# Fitting a nanobody to a bacterial DUF503 protein

A surface that mixes opposite charges with hydrocarbon poses a difficult problem, because a binder must cover the nonpolar groups while compensating the polar ones for the water it displaces. The site studied here, on a bacterial DUF503 domain-containing protein, had this character: its strands carried isoleucine, arginine and hydroxyl side chains, and its loops carried acids and a proline.

Target sequence: MHIAMLTITFSLPGCGSLKEKRQRMGGMHERFGRNPSVAVCESGEHNSHDASEWSFVVVAASRREVESLCSRIEDKIQSTVDARIISVTREFL

Starting nanobody: QVQLVESGGALVQPGGSLRLSCAASGFTFTIGLMRWYRQAPGKEREWVAGMDLRDGTTSYEDSVKGRFTISRDDARNTVYLQMNSLKPEDTAVYYCNVLRNGDYWGQGTQVTVSS

Backbone model:
């Protein structure tokens, strides 16, 4: 069994309110939390308008599967989320 | 190593102006979010303004819009907060912050608005 934590930090340029942030970042749980191998939560930047931080805990039988899941999460975020990625960190546990 | 050093805090009268500086080292202004926060005595630290380093796009908290302006000088690796029409409620320690891979903080500079 292998576990990784993937943390992604976003910039939301021009975002003027927490309501607008929620609209731009909406559906993260639905998009990523339906996979039983993935737990997802907002992990920081709760009170800033111009940033958001989300963490993904990924578990699988092999390291290769964990790495593949992390890459798919990153790719899907890049193509579907209305925010700019500032940083991506992976920590294998 | 990322370091941020704020300067420019002072005592100023209501209606006055002040420019804060944040000298950055250990990175260049390419990716990240440079921000100003402030903390008044007995209150939580609050976000004031931010600039996305990629293209310079700025955002402001409602109570400072039209009065405060965040800007940068890439040659000096420095971000500024121009504060105009200062009010007593702007009294706080002002912190520079950069969000990159993690977030990094300066030590703060005191701004006092009092007659």
């Amino acid at each position: 069994m292998h576990i990784a934590m993937l943390t992604i930090t976003f910039s939301l340029p021009g975002c003027g309110s927490l309501k607008e942030k929620r609209q731009r970042m909406g559906g993260m749980h639905e998009r990523f939390g339906r996979n039983p191998s993935v737990a997802v939560c907002e992990s920081g930047e709760h009170n800033s308008h111009d940033a958001s931080e989300w963490s993904f805990v990924v578990v699988a039988a092999s390291r290769r599967e964990v790495e593949s899941l992390c890459s798919r999460i990153e790719d899907k975020i890049q193509s579907t989320v209305d925010a700019r990625i500032i940083s991506v960190t992976r920590e294998f546990l | 190593q990322v370091q941020l050093v704020e300067s420019g805090g002072a005592l100023v009268q209501p209606g006055g102006s002040l420019r804060l500086s944040c000298a950055a080292s250990g990175f260049t202004f390419t990716i990240g979010l440079m921000r100003w926060y402030r903390q008044a005595p007995g209150k939580e630290r609050e976000w004031v303004a931010g600039m996305d380093l990629r293209d310079g796009t700025t955002s402001y908290e409602d109570s400072v819009k039209g009065r405060f302006t965040i800007s940068r000088d890439d040659a000096r690796n420095t971000v500024y907060l121009q504060m105009n029409s200062l009010k007593p409620e702007d009294t706080a320690v002002y912190y520079c912050n950069v969000l990159r891979n993690g977030d990094y903080w300066g030590q703060g500079t005191q701004v006092t608005v009092s007659s």

All structures and changes in binding were computed, and none was measured experimentally. Residues were numbered sequentially along each chain, without an antibody numbering scheme.

In the starting model, the binder's CDR1 loop placed Ile31 against target Ile86, Leu33 against target Asp50 and Ala51, and Arg35 in a salt bridge with target Glu45. In CDR2, Asp52, Arg54 and Asp55 gathered around target Arg84, while Leu99 of CDR3 lay across target Thr9, Glu45 and Ile86. In each round, a script applied one or more swaps to the best design so far, called the current lead.

## CDR2 and its neighbours

Round 1 put aspartate in place of the binder's Gly50, and the variant was predicted to bind worse. This CDR2 glycine had only grazed the target's Asp50. The variant could not be placed reliably, but a new carboxylate so near a target acid would plausibly be repelled. The starting design remained the current lead.

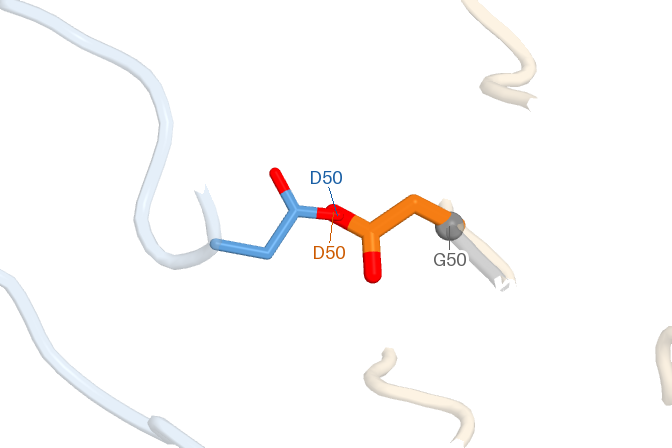
Aspartate (orange) in place of binder Gly50 (gray), laid onto the earlier pose beside target Asp50 (blue). Here and below, any dashes link polar atoms that lie close in one sampled model; the text counts only contacts that most of the models share.

Round 2 combined alanine in place of Met34, alanine in place of Arg54 and serine in place of Asn101, giving a binder predicted to bind better. Arg54 had hydrogen-bonded to the backbone of target Ile85, but had also held its positive charge close to target Arg84. Alanine gave up the bond and still rested against Arg84, without the like charge. Binder position 34 in CDR1 made no lasting contact before or after, and position 101 in CDR3 stayed marginal.

Elsewhere, binder Arg35 gained a salt bridge to target Asp50 and binder Asp52 settled against target Arg84. Framework Trp47 stopped packing against target Asp50, and the backbone of binder Arg100 lost its hydrogen bond to target Ser87. Relief of repulsion was a reasonable explanation, although no swap was tested alone. All three were carried forward.

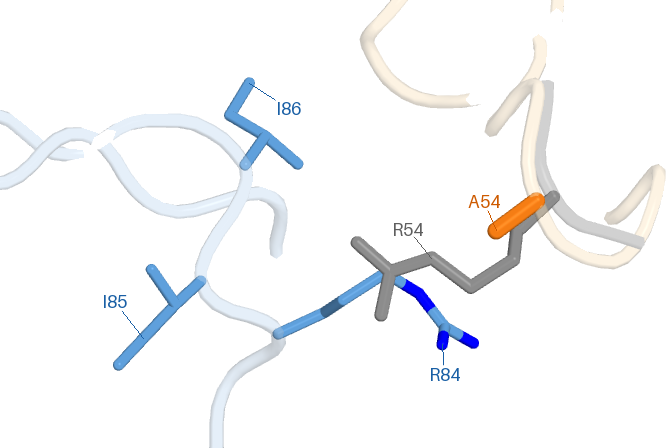
Alanine in place of binder Arg54, with target Arg84, Ile85 and Ile86.

With serine in place of Asp52, the binder of round 3 was predicted to bind far worse. The aspartate had hydrogen-bonded to target Ser11, lain against Pro13 and formed a salt bridge with Arg84. No dependable arrangement emerged for the variant, probably because a short, neutral hydroxyl side chain could not replace that network. Asp52 was retained.

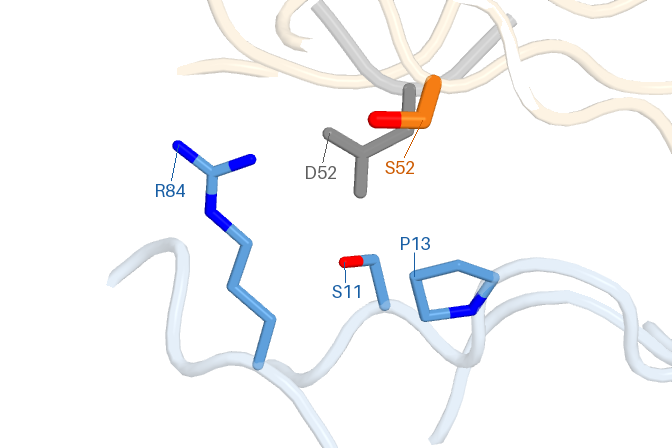
Serine in place of binder Asp52, with target Ser11, Pro13 and Arg84.

## CDR1, CDR3 and the surface around target Ile86

Round 4 introduced phenylalanine in place of Leu33, aspartate in place of Thr57 and aspartate in place of Ser101. This binder was predicted to bind far worse and was discarded. In the current lead, Leu33 had rested on target Asp50, Thr57 of CDR2 had covered target Pro13, and Ser101 had brushed target Ser87. An oversized ring or either new charge might have been responsible, but with simultaneous swaps and no trustworthy model of the complex, the cause stayed unresolved.

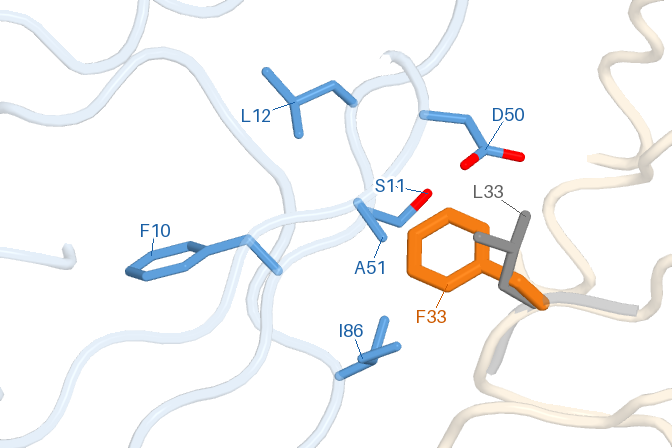
Phenylalanine in place of binder Leu33, laid onto the earlier pose among target Phe10, Ser11, Leu12, Asp50, Ala51 and Ile86.

Glutamate in place of the binder's Leu99, in round 5, made predicted binding much worse. Leucine had offered a neutral surface to target Thr9, Glu45 and Ile86. Although the variant's position was uncertain, glutamate at that spot would presumably have been partly buried beside both a hydrophobic side chain and another acid. The leucine stayed.

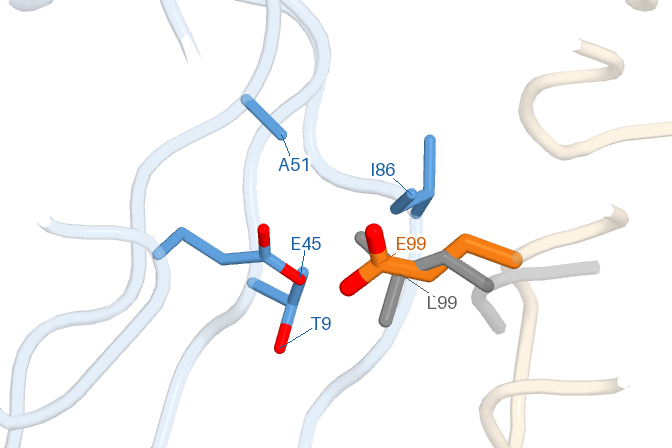
Glutamate in place of binder Leu99, with target Thr9, Glu45, Ala51 and Ile86.

Round 6 tested glycine in place of binder Leu33, and this design was predicted to bind far worse. The swap removed the side chain that had leaned on target Asp50, and no convincing complex was obtained. An unfilled space, a more flexible CDR1 or both could have accounted for the loss, and the swap was dropped.

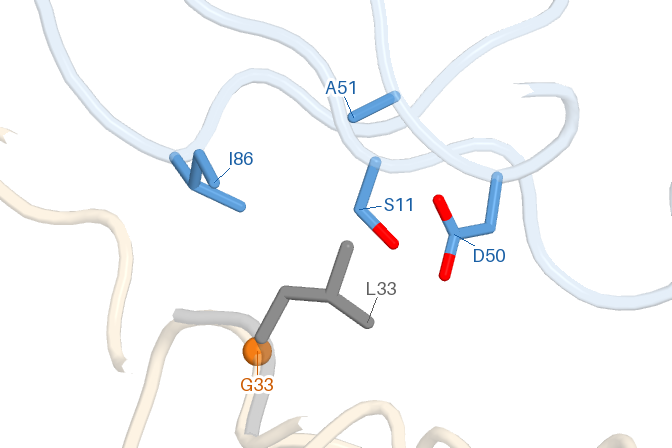
Glycine in place of binder Leu33, laid onto the earlier pose with target Ser11, Asp50, Ala51 and Ile86.

In round 7, glycine in place of binder Arg100 left predicted binding essentially unchanged. The CDR3 arginine had only skimmed target Thr9, Ile86 and Ser87, and glycine was similarly peripheral. Nearby contacts shifted, with binder Leu33 taking over from Ile31 against target Ile86, for example, but the arginine side chain appeared dispensable. The swap offered no advantage and was not kept.

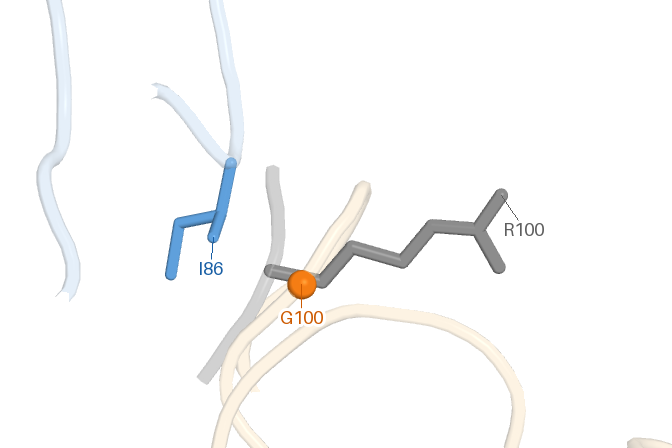
Glycine in place of binder Arg100, with target Ile86.

Valine in place of Gly32 followed in round 8, and the binder was predicted to bind much worse. This CDR1 glycine had scarcely met target Ile86, so its contacts did not explain the result, and the variant had no reliable placement. The loop may have needed glycine's small size or unusual backbone freedom. The current lead stood.

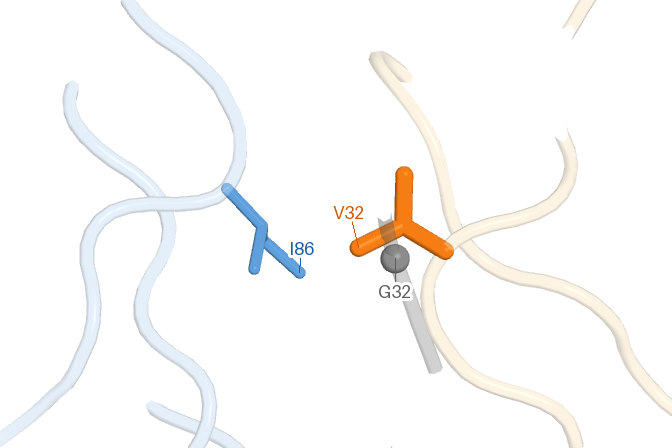
Valine in place of binder Gly32, with target Ile86.

Round 9 set isoleucine in place of binder Leu33, and the design was predicted to bind better. Whereas leucine in the current lead had packed only against target Asp50, isoleucine also reached Ser11, Ala51 and Ile86, although binder Trp47 lost its hydrogen bond to target Asp50. Because the side chains are isomers, the gain suggested a matter of shape, with branching nearer the backbone filling the space between the target's strands and loop more closely. This design became the current lead.

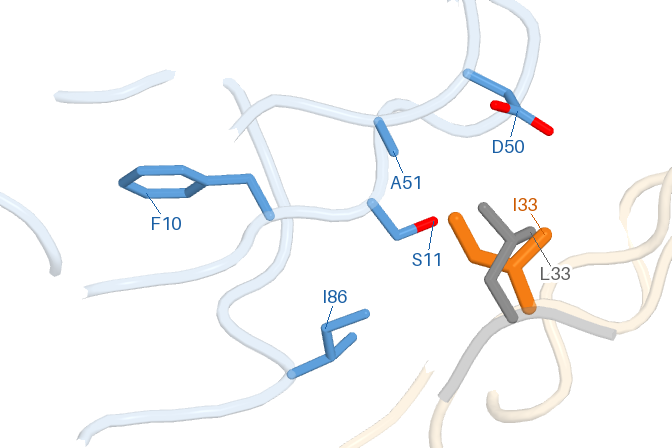
Isoleucine in place of binder Leu33, with target Phe10, Ser11, Asp50, Ala51 and Ile86.

## The target's Pro13 loop and adjoining strands

Round 10 brought threonine in place of Ser59 in CDR2, and the resulting binder was predicted to bind better. The serine had hydrogen-bonded to the backbone of target Gly14 in the starting model, but by this stage it merely brushed target His49. Threonine sat against Gly14, its extra methyl group probably finding room beside a residue without a side chain. The swap was carried forward.

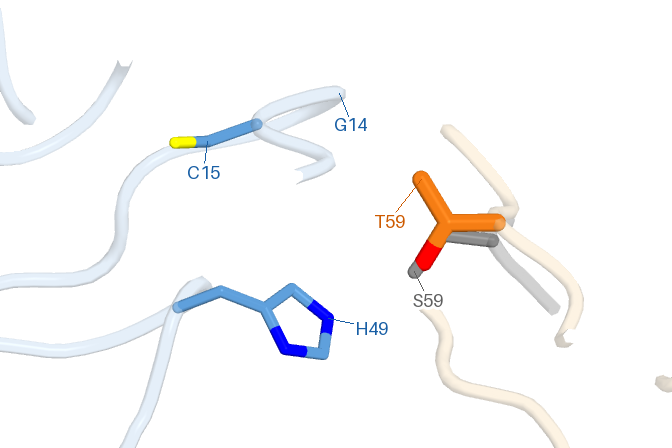
Threonine in place of binder Ser59, with target Gly14, Cys15 and His49.

For lysine in place of binder Asp52, in round 11, the prediction was far worse binding. The swap removed the carboxylate that had engaged target Ser11 and Arg84, and would have brought a positive charge toward that arginine, though the complex could not be modelled with confidence. Together with the serine result, this pointed to a need for negative charge, and the aspartate remained.

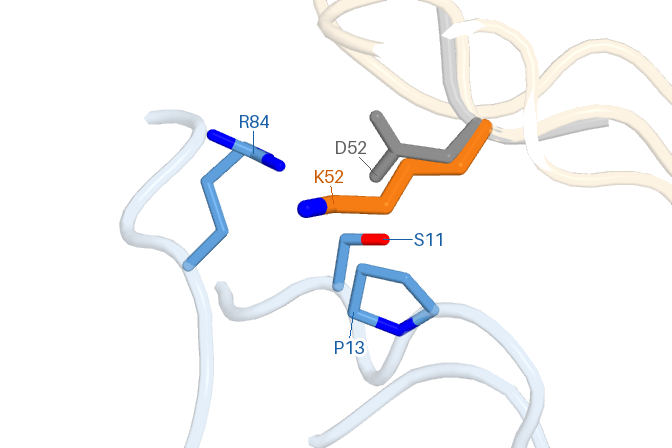
Lysine in place of binder Asp52, laid onto the earlier pose with target Ser11, Pro13 and Arg84.

The binder of round 12 carried threonine in place of Ile31 and was predicted to bind worse. Isoleucine had lain against target Ile86, whereas threonine held no consistent contact. Both branch near the backbone, so the shorter reach and greater polarity of threonine were the likely causes. Ile31 was kept.

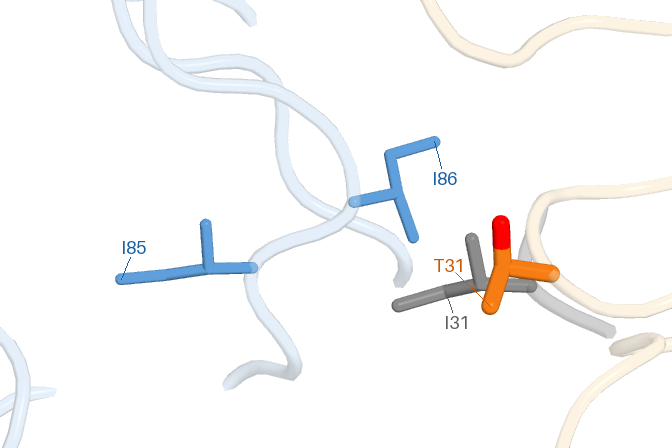
Threonine in place of binder Ile31, with target Ile85 and Ile86.

Round 13 altered every CDR, with glutamate in place of Gly32, tyrosine in place of Thr59 and phenylalanine in place of Leu99. The combination was predicted to bind far worse and was set aside. Gly32 had bordered target Ile86, Thr59 had met target Gly14, and Leu99 had covered target Thr9, Glu45 and Ile86. Each replacement was larger, making crowding plausible, but no credible complex emerged and no single swap could be blamed.

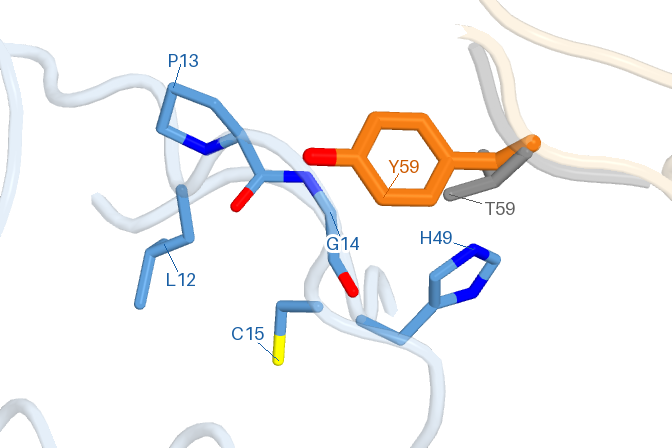
Tyrosine in place of binder Thr59, laid onto the earlier pose with target Leu12, Pro13, Gly14, Cys15 and His49.

## The charged patches and the surface between them

When round 14 put lysine in place of binder Arg35, the design was predicted to bind much worse. Arginine had formed salt bridges with target Glu45 and Asp50. Lysine preserved the charge, yet the variant found no well-defined position on the target. Its shorter side chain and compact amine probably could not span these acids as the broad guanidinium group had, and arginine was retained.

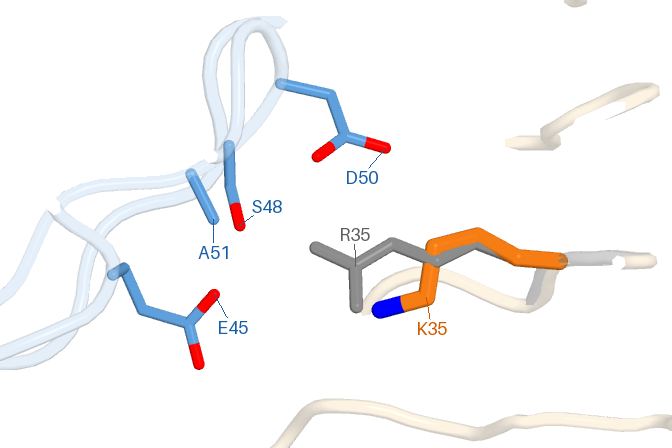
Lysine in place of binder Arg35, laid onto the earlier pose with target Glu45, Ser48, Asp50 and Ala51.

In round 15, tryptophan in place of Asp55 gave a binder predicted to bind far worse. The indole lay against target Arg84, but the aspartate's salt bridge to that residue was gone, as was the one from neighbouring binder Asp52. Aromatic packing apparently could not compensate for the lost charge pairing, and the swap was rejected.

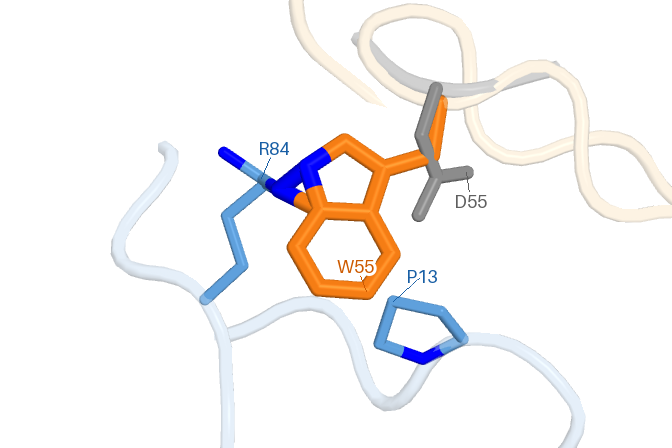
Tryptophan in place of binder Asp55, with target Pro13 and Arg84.

Round 16 tried glycine in place of binder Ile33, and much worse binding was predicted. The side chain that had contacted target Ser11, Asp50, Ala51 and Ile86 was lost, and the variant's placement was again doubtful. As in round 6, the position seemed to need a side chain to fill it. The current lead was unchanged.

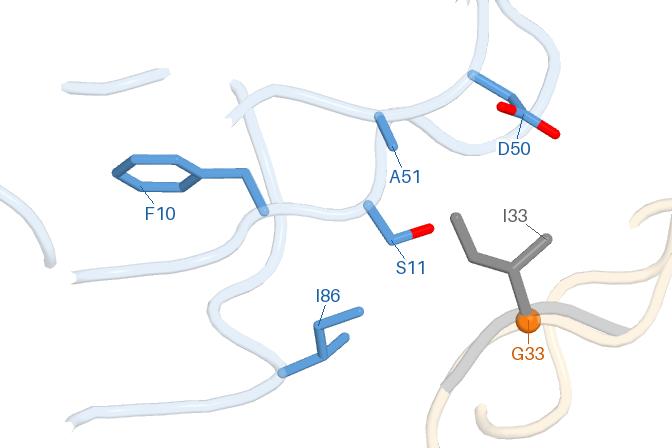
Glycine in place of binder Ile33, laid onto the earlier pose with target Phe10, Ser11, Asp50, Ala51 and Ile86.

## The interface as a whole

The best design was that of round 10, with isoleucine in place of Leu33, alanine in place of both Met34 and Arg54, threonine in place of Ser59 and serine in place of Asn101. It was predicted to bind far better than the starting nanobody, although confidence in its modelled interface was only moderate.

Final sequence: QVQLVESGGALVQPGGSLRLSCAASGFTFTIGIARWYRQAPGKEREWVAGMDLADGTTTYEDSVKGRFTISRDDARNTVYLQMNSLKPEDTAVYYCNVLRSGDYWGQGTQVTVSS

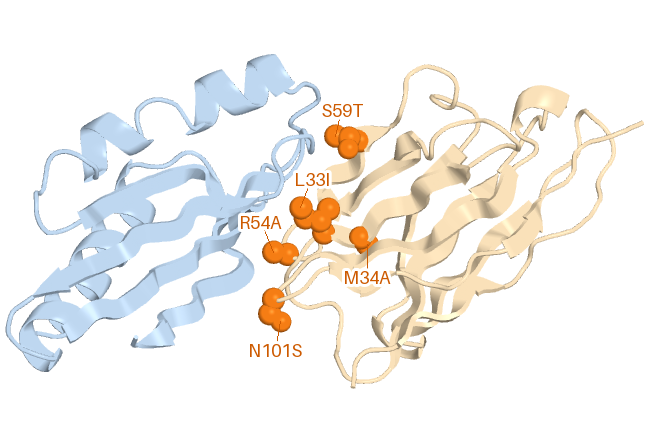
The final complex, with the target in pale blue, the binder in pale orange and side chains that differ from the start as orange spheres.

The predictions favored a binder that answered each charged patch with the opposite charge: arginine at position 35 for target Glu45 and Asp50, and aspartates at 52 and 55 for target Arg84. A small neutral residue at binder position 54 fitted this pattern, though its contribution was never isolated. For packing, they favored aliphatic binder side chains around target Ile86, namely isoleucine at 31 and 33 and leucine at 99, together with glycine at 32 and threonine at 59 against target Gly14. Binder position 100 tolerated losing its side chain.

The changes to avoid in the binder, on the same predictions, were acids at 50 or 99, loss of the carboxylate at 52 or 55, added bulk at 32, an empty position 33 and a shorter, polar residue at 31. Even lysine at 35 was disfavored, suggesting that this target called for a match in shape as well as charge.